Engineer: The target is an HMA domain-containing protein from Pseudomonadota: MQRYKIEDMTCGHCASTVERAIRGVDPTAAIKVDLGTKEVSVETATNRAAIAEALDAAGYKSLPL

The starting antibody Fv, numbered sequentially along each chain, is: VH: EVQLVQSGAEVKKPGASVKVSCKASGYISTSNIFHWVRQAPGQGLEWIGGILFGYRLKFYRRKFQGRVTMTADTSTSTVYMELSSLRSEDTAVYYCAREDDDIPYALAYWGQGTLVTVSS VL: DVQVTQSPSSLSASVGDRVTITCRSSQSLTESYGQSKLSWYLHKPGKAPQLLIYEISNRASGVPDRFSGSGSGTDFTLTISSLQPEDFATYYCQQADSSLLTFGQGTKVEIK

Folding the sequences together gives this model.
């Protein structure tokens, strides 16, 4: 289970883009987004650096938790 | 008011590449996602891929992976699709489309289409 | 990949008829936000496609109220309550699986 804080993830459209970015590197990832806390939880075999790069490629800075 | 204007029709030989442009007017957001959809003669709509306009995020349908490249130029509000190694079955009208700002996954705005003909 | 199948492939109807087109997806498309990712489009020869319905049942701006969408799970329906001469077109459903979009094969509606 990988967890990330994404301060710029403030709305449903932002969350859909975050999900699209993560599934771009792992189409089978289980993703849970919490807009209230601005956190995303990802069940994936993909390493944290690849997930963080995918989020950055979508314009979202992330902080591993 | 969003308008998408595409480049003109092209005739290509098998094995060549084609690059189609799509210029947006009224567009100001780097968070918008553009898509390319084609329709071959007598066929339905086929999604090719999409690109996040202001960033590096891109998505391609598997059958086009390796032959398609999508790019964007934010200074001219233009997106591009390049399809390489053309075959006769790539003959189609190619559309650019854009999602609405608030409604993901729905293609709210469409270009006029660009006919690409691949013939010997 | 998600597969999307429309039924029927074509139909003929008279002005004033109620027309129903169905769309079946190979997978249910519930995301973290509960967004229902199914849309309907109208496409006439020589014109760009036009968004009719988004998120299963919401009409896009300017779309007449004779067009309605419904459904859940894997089964979805577009209804035209009273067919008009301008409704001759091919209709497509489209669903999304994460970042991939998939169109149904289309339903051609012909006016008798």
């Amino acid at each position: 289970m990988q967890r990330y804080k994404i301060e710029d993830m403030t709305c449903g459209h932002c969350a859909s883009t975050v999900e699209r970015a993560i599934r771009g590197v792992d189409p089978t990832a289980a993703i849970k987004v919490d807009l209230g806390t601005k956190e995303v939880s990802v069940e994936t075999a993909t390493n944290r650096a690849a997930i963080a790069e995918a989020l950055d490629a979508a314009g979202y800075k992330s902080l591993p938790l | 008011e969003v308008q998408l204007v595409q480049s003109g029709a092209e005739v290509k030989k098998p094995g060549a590449s084609v690059k189609v442009s799509c210029k947006a007017s009224g567009y100001i957001s780097t968070s918008n996602i553009f898509h390319w959809v084609r329709q071959a003669p007598g066929q339905g709509l086929e999604w090719i891929g999409g690109i996040l306009f202001g960033y590096r995020l891109k998505f391609y349908r598997r059958k086009f992976q390796g032959r398609v490249t999508m790019t964007a130029d934010t200074s001219t509000s233009t997106v591009y699709m390049e399809l390489s190694s053309l075959r006769s079955e790539d003959t189609a009208v190619y559309y650019c489309a854009r999602e609405d700002d608030d409604i993901p996954y729905a293609l709210a705005y469409w270009g006029q289409g660009t006919l690409v003909t691949v013939s010997s | 990949d998600v597969q999307v199948t429309q039924s029927p492939s074509s139909l003929s109807a008279s002005v004033g008829d109620r027309v129903t087109i169905t769309c079946r997806s190979s997978q249910s498309l519930t995301e973290s936000y509960g967004q229902s990712k199914l849309s309907w489009y109208l496409h006439k020869p020589g014109k760009a496609p036009q968004l009719l319905i988004y998120e299963i049942s919401n009409r896009a701006s300017g779309v007449p109220d004779r067009f309605s969408g419904s459904g859940s799970g894997t089964d979805f329906t577009l209804t035209i309550s009273s067919l008009q001469p301008e409704d001759f077109a091919t209709y497509y459903c489209q669903q999304a699986d994460s970042s991939l979009l998939t169109f149904g094969q289309g339903t051609k509606v012909e006016i008798k």

Analyst: All structures and binding effects here are computed predictions, not laboratory measurements.

Engineer: Do heavy p.Ile33Phe and heavy p.Pro104Asp leave the target bound more firmly than the starting design does?

Analyst: Yes, more firmly, by prediction. Heavy Ile33 touches target Arg20, and the larger Phe also reaches target Thr17. Heavy Pro104 rests against target Ser16, whereas Asp hydrogen-bonds to target His13 and Ser16 and forms a salt bridge with Arg20. Either edit could be responsible. This mutant becomes the parent, the design that further edits build on.

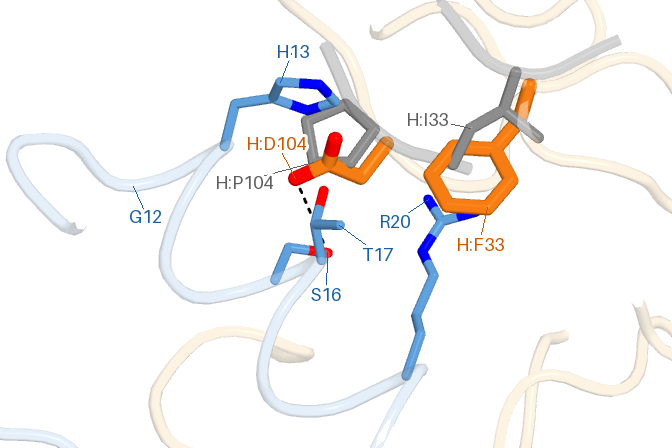
Heavy p.Ile33Phe and p.Pro104Asp, with old side chains gray and new ones orange, near target His13, Ser16, Thr17 and Arg20 in blue. Dashes in these pictures mark polar contacts in a single prediction; the text goes by what most predictions agree on, which may be fewer bonds.

Engineer: True or false: relative to the parent, heavy p.Tyr55Pro would favor binding.

Analyst: False; it is predicted to disfavor binding. Both residues touch target Ala58 and Gly59, though light Ser99 loses its packing against target Arg20. Proline's restricted backbone may suit this loop poorly.

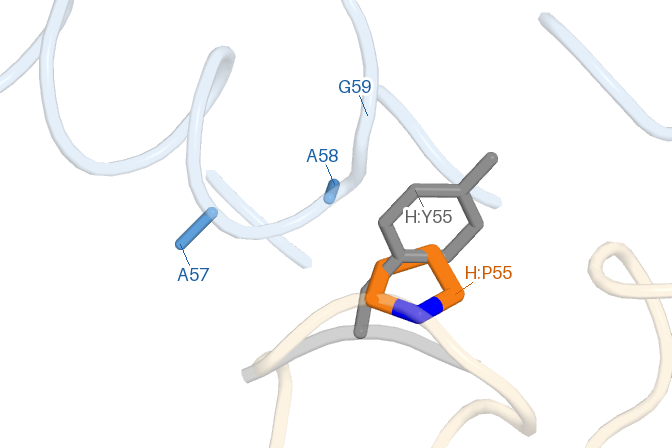
Heavy p.Tyr55Pro beside target Ala57, Ala58 and Gly59.

Engineer: Is the mutant with heavy p.Asp101Pro and light p.Ser99Asn a poorer binder than the parent?

Analyst: No, it is modelled as equivalent, so the parent stays. Heavy Pro101 makes a backbone hydrogen bond with target His13, which Asp only grazes, and light Asn99 adds a hydrogen bond to target Arg20. Losses elsewhere, including heavy Asp104's bond to target His13, may cancel these gains.

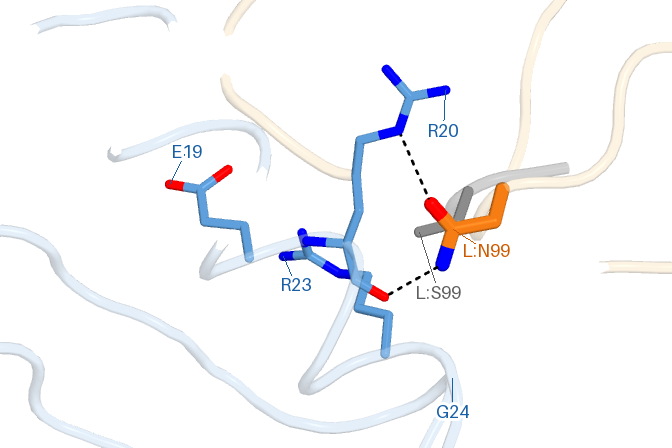
Light p.Ser99Asn near target Glu19, Arg20 and Arg23.

Engineer: I'm curious whether heavy p.Arg56Lys with light p.Tyr33Lys holds the target more firmly.

Analyst: No, less firmly, in the prediction. Despite keeping the positive charge, heavy Lys56 loses arginine's salt bridges to target Glu53 and Asp56. Light Lys33 pairs with target Glu19 but gives up tyrosine's packing against target Gly12, Ala15, Val33 and Leu35. The new charge pair apparently cannot cover the losses.

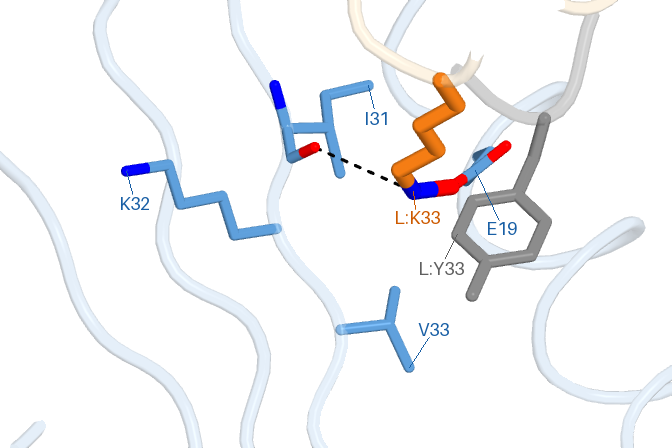
Light p.Tyr33Lys near target Glu19 and Val33, with the old binder laid onto the new pose.

Engineer: True or false: light p.Leu101Phe would favor binding.

Analyst: True, as computed, and this mutant becomes the parent. Neither residue keeps steady contact with the target, so contacts don't explain the gain. The ring might help support the binding loops.

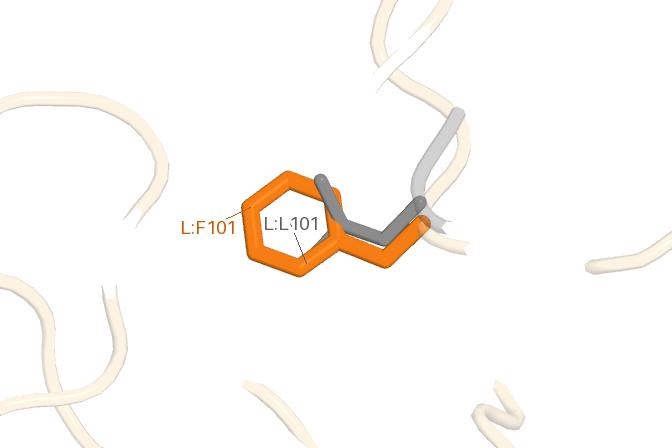
Light p.Leu101Phe, with no target residue close enough to draw.

Engineer: Do heavy p.Leu57Ile and heavy p.Asp101His make a poorer binder?

Analyst: Yes, a poorer predicted binder. Heavy Ile57 still touches target Ala21 and Ala58 but loses leucine's backbone hydrogen bond with target Ala57, perhaps because branching near the backbone shifts the loop. Heavy residue 101 only brushes target His13 either way.

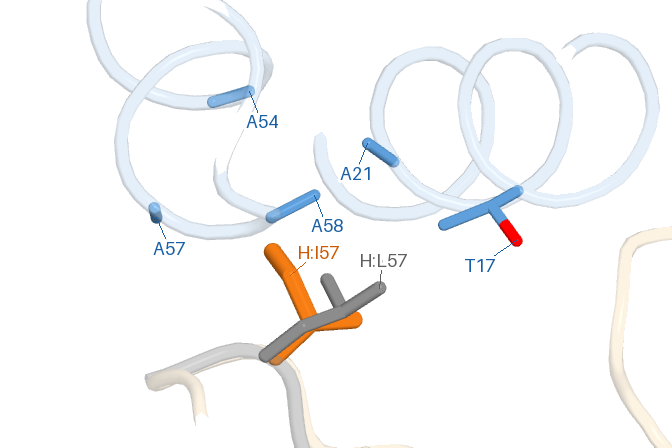
Heavy p.Leu57Ile among target Ala21, Ala57 and Ala58.

Engineer: Would heavy p.Phe33Ile with heavy p.Leu57Phe grip the target more firmly?

Analyst: No, far less firmly, by prediction. Heavy Phe57 keeps leucine's contacts and adds target Arg20, but heavy Ile33 loses target His13 and Thr17. Target Arg20 also loses its salt bridge with heavy Asp104 and its contact with heavy Phe59. This pair alone cannot apportion the blame.

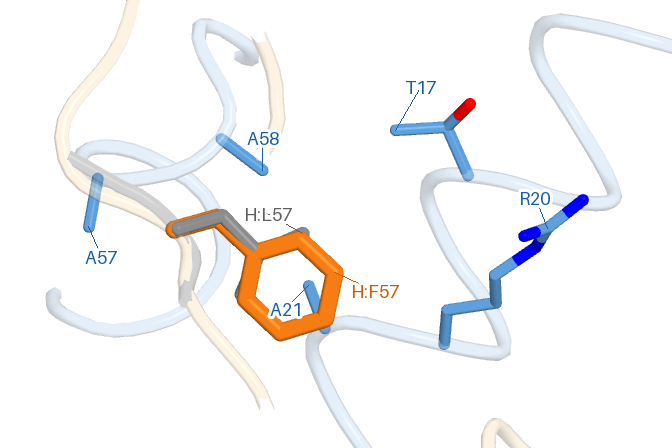
Heavy p.Leu57Phe near target Arg20, Ala21 and Ala58.

Engineer: True or false: heavy p.Arg56Tyr with heavy p.Tyr105Ala would favor binding.

Analyst: False; predicted binding is much weaker. Neutral heavy Tyr56 cannot replace the salt bridges to target Glu53 and Asp56, and heavy Ala105 lacks the ring that lies against target Ser16 and Arg20. Heavy Asp104's bridge to that arginine also goes, so the damage probably spans both patches.

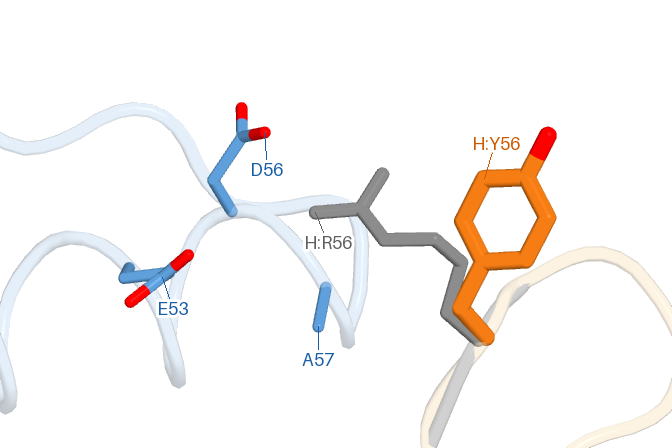
Heavy p.Arg56Tyr beside target Glu53, Asp56 and Ala57.

Engineer: Is the mutant with light p.Gln35Lys and light p.Ser99Asp a poorer binder?

Analyst: Yes, poorer, as modelled. Light Gln35 skims target Ser16, while Lys finds no lasting partner. Light Asp99 trades serine's hydrogen bond to the backbone of target Arg20 for a salt bridge, but heavy Asp104 loses its own. The acids may compete for the same arginine.

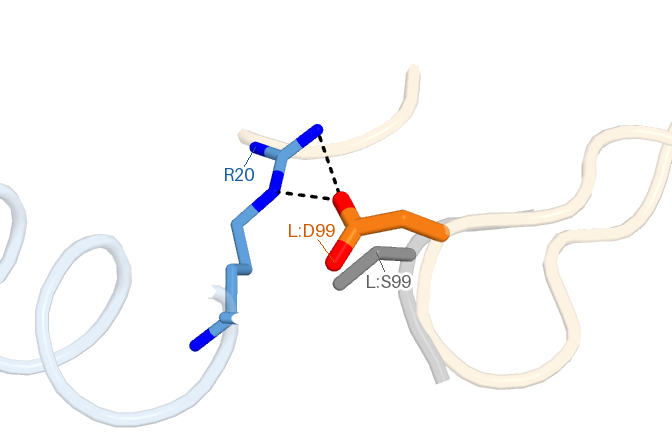
Light p.Ser99Asp beside target Arg20.

Engineer: I wonder whether heavy p.Phe59Arg and light p.Ser99Tyr leave the target more firmly bound.

Analyst: No, about as firmly, by prediction, and the parent stays. Heavy Arg59 gives up phenylalanine's packing against target Arg20 for glancing contacts. Light Tyr99 lies against target Arg23 and Pro27 instead of Arg20, which may make up the difference.

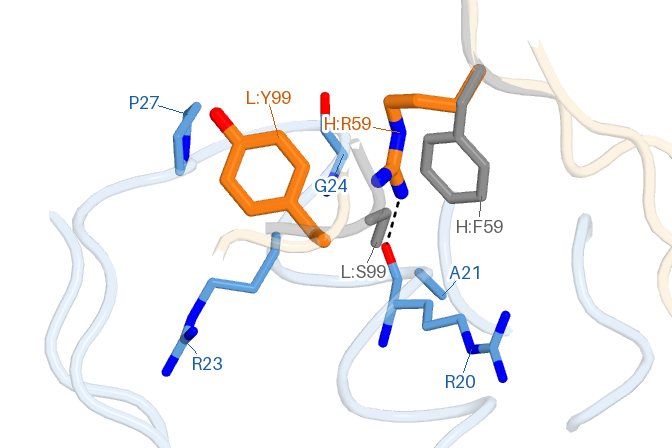
Heavy p.Phe59Arg and light p.Ser99Tyr near target Arg20, Arg23 and Pro27.

Engineer: True or false: heavy p.Arg56Gln with light p.Tyr33Phe would favor binding.

Analyst: False; it is expected to disfavor binding. Heavy Gln56 keeps the backbone hydrogen bond with target Ala57 but has no charge for target Glu53 and Asp56. Light Tyr33 sits against target Ala15 and Val33, whereas Phe, lacking the hydroxyl, only grazes that alanine. Either loss could matter.

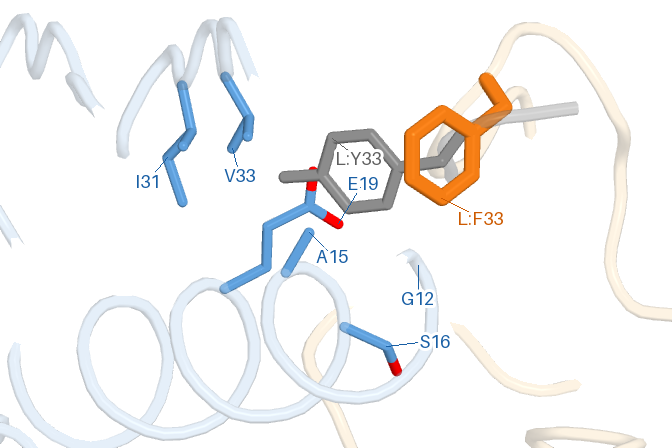
Light p.Tyr33Phe near target Ala15, Glu19 and Val33.

Engineer: Do heavy p.Phe33Ile and light p.Ala96Gly give a poorer binder?

Analyst: Yes, a poorer one, as computed. Heavy Ile33 keeps target Arg20 but loses His13 and Thr17. Light residue 96 has no steady target contact in either form, though light Ser98 comes away from target Arg23.

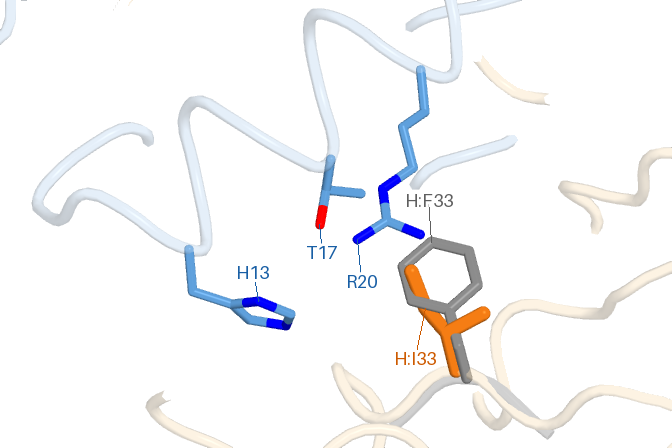
Heavy p.Phe33Ile beside target His13, Thr17 and Arg20.

Engineer: Does heavy p.Phe33Ile alone hold the target more firmly than the parent?

Analyst: No, less firmly, in the prediction. Contact with target His13 and Thr17 disappears, and nothing else changes. This isolates the value of heavy Phe33, whose ring probably spans a stretch of target helix that isoleucine cannot.

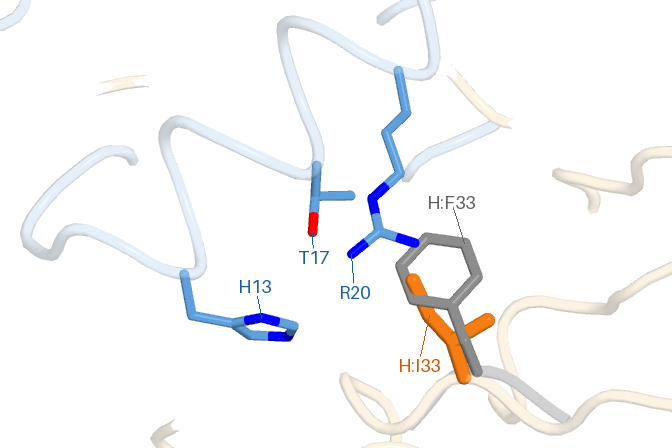
Heavy p.Phe33Ile with target His13, Thr17 and Arg20.

Engineer: True or false: heavy p.Leu52Asn would favor binding.

Analyst: False; modelled binding weakens. Leucine touches target Ala58, while polar asparagine finds no stable partner. Despite new contacts nearby, heavy Phe33 loses target His13 and Thr17, suggesting that the hydrophobic leucine helps seat the binder.

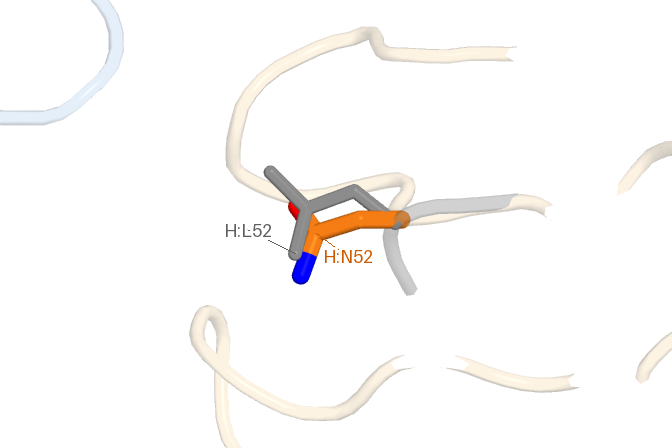
Heavy p.Leu52Asn, with the old binder laid onto the new pose and no target residue close enough to draw.

Engineer: Is the mutant with heavy p.Leu57Phe and light p.Ser99Leu a poorer binder?

Analyst: No, it is a better predicted binder and becomes the parent. Heavy Phe57 keeps its backbone bond with target Ala57 and reaches target Arg20, which heavy Phe59 releases. Light Leu99 gives up serine's hydrogen bond but lies against target Arg20 and Arg23, whose long side chains offer nonpolar surface. Neither edit is isolated, but heavy Phe57 evidently can fit, despite its poor showing alongside heavy Ile33.

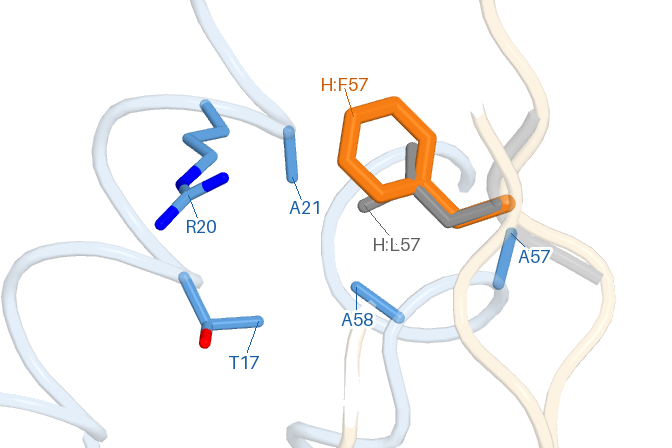
Heavy p.Leu57Phe among target Arg20, Ala21, Ala57 and Ala58.

Engineer: Would heavy p.Phe33Ile and heavy p.Asp104Pro leave the target more firmly bound?

Analyst: No, far less firmly, by prediction. Heavy Ile33 only skims the helix that Phe covers. Heavy Pro104 touches target Ser16 but cannot supply aspartate's hydrogen bonds to target His13 and Ser16 or its salt bridge with Arg20.

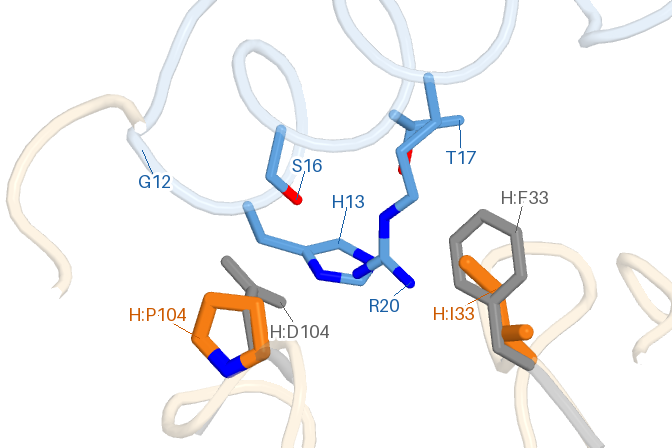
Heavy p.Phe33Ile and p.Asp104Pro near target His13, Ser16, Thr17 and Arg20.

Engineer: True or false: heavy p.Glu99Asp would favor binding.

Analyst: False; predicted binding falls sharply. Heavy Glu99 forms a salt bridge with target Arg20, and Asp, one carbon shorter, apparently cannot reach. Heavy Asp104 loses its bridge too, suggesting that the glutamate holds the arginine in position.

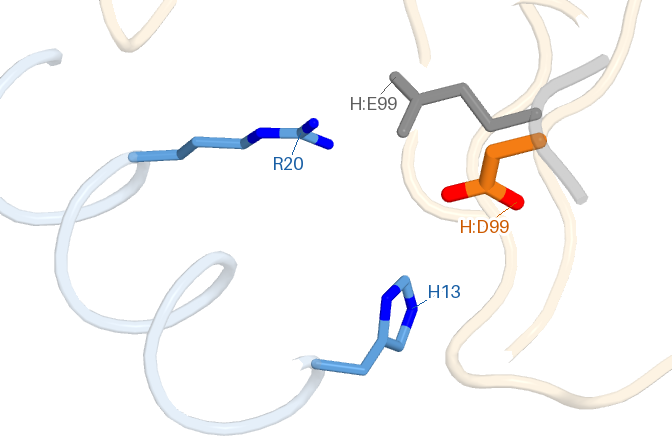
Heavy p.Glu99Asp near target His13 and Arg20.

Engineer: Which design comes out best?

Analyst: The one carrying heavy p.Ile33Phe, p.Leu57Phe and p.Pro104Asp with light p.Ser99Leu and p.Leu101Phe. It is predicted to bind far better than the start, with a confidently modelled interface: VH: EVQLVQSGAEVKKPGASVKVSCKASGYISTSNFFHWVRQAPGQGLEWIGGILFGYRFKFYRRKFQGRVTMTADTSTSTVYMELSSLRSEDTAVYYCAREDDDIDYALAYWGQGTLVTVSS VL: DVQVTQSPSSLSASVGDRVTITCRSSQSLTESYGQSKLSWYLHKPGKAPQLLIYEISNRASGVPDRFSGSGSGTDFTLTISSLQPEDFATYYCQQADSLLFTFGQGTKVEIK

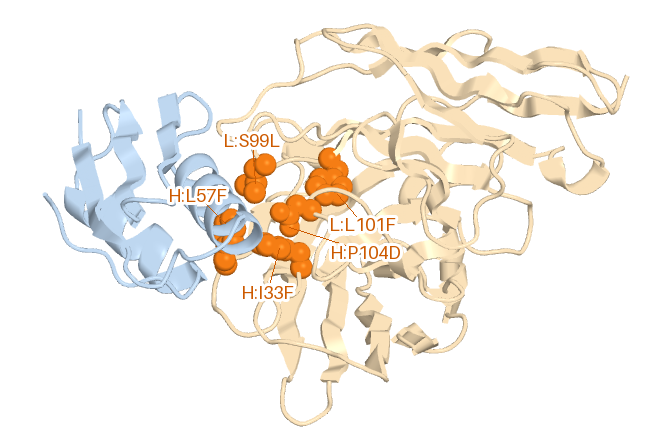
The final complex, with the target pale blue, the binder pale orange and side chains that differ from the start as orange spheres.

Engineer: What does this target want from a binder?

Analyst: The predictions favor surrounding target Arg20 with acids at heavy Glu99 and Asp104, and with packing from heavy Phe33, Phe57 and Tyr105 and light Leu99. They also favor heavy Arg56 facing target Glu53 and Asp56, heavy Leu52 against target Ala58, backbone hydrogen bonds to target Ala57, and light Tyr33 over target Ala15 and Val33.

Single edits support the long acid at heavy 99, the ring at heavy 33, the hydrophobic side chain at heavy 52 and, away from the target, light Phe101. The other preferences rest on paired edits. The predictions argue against proline at heavy 55, possibly against crowding another acid around target Arg20, and against assuming that equal charge makes side chains interchangeable.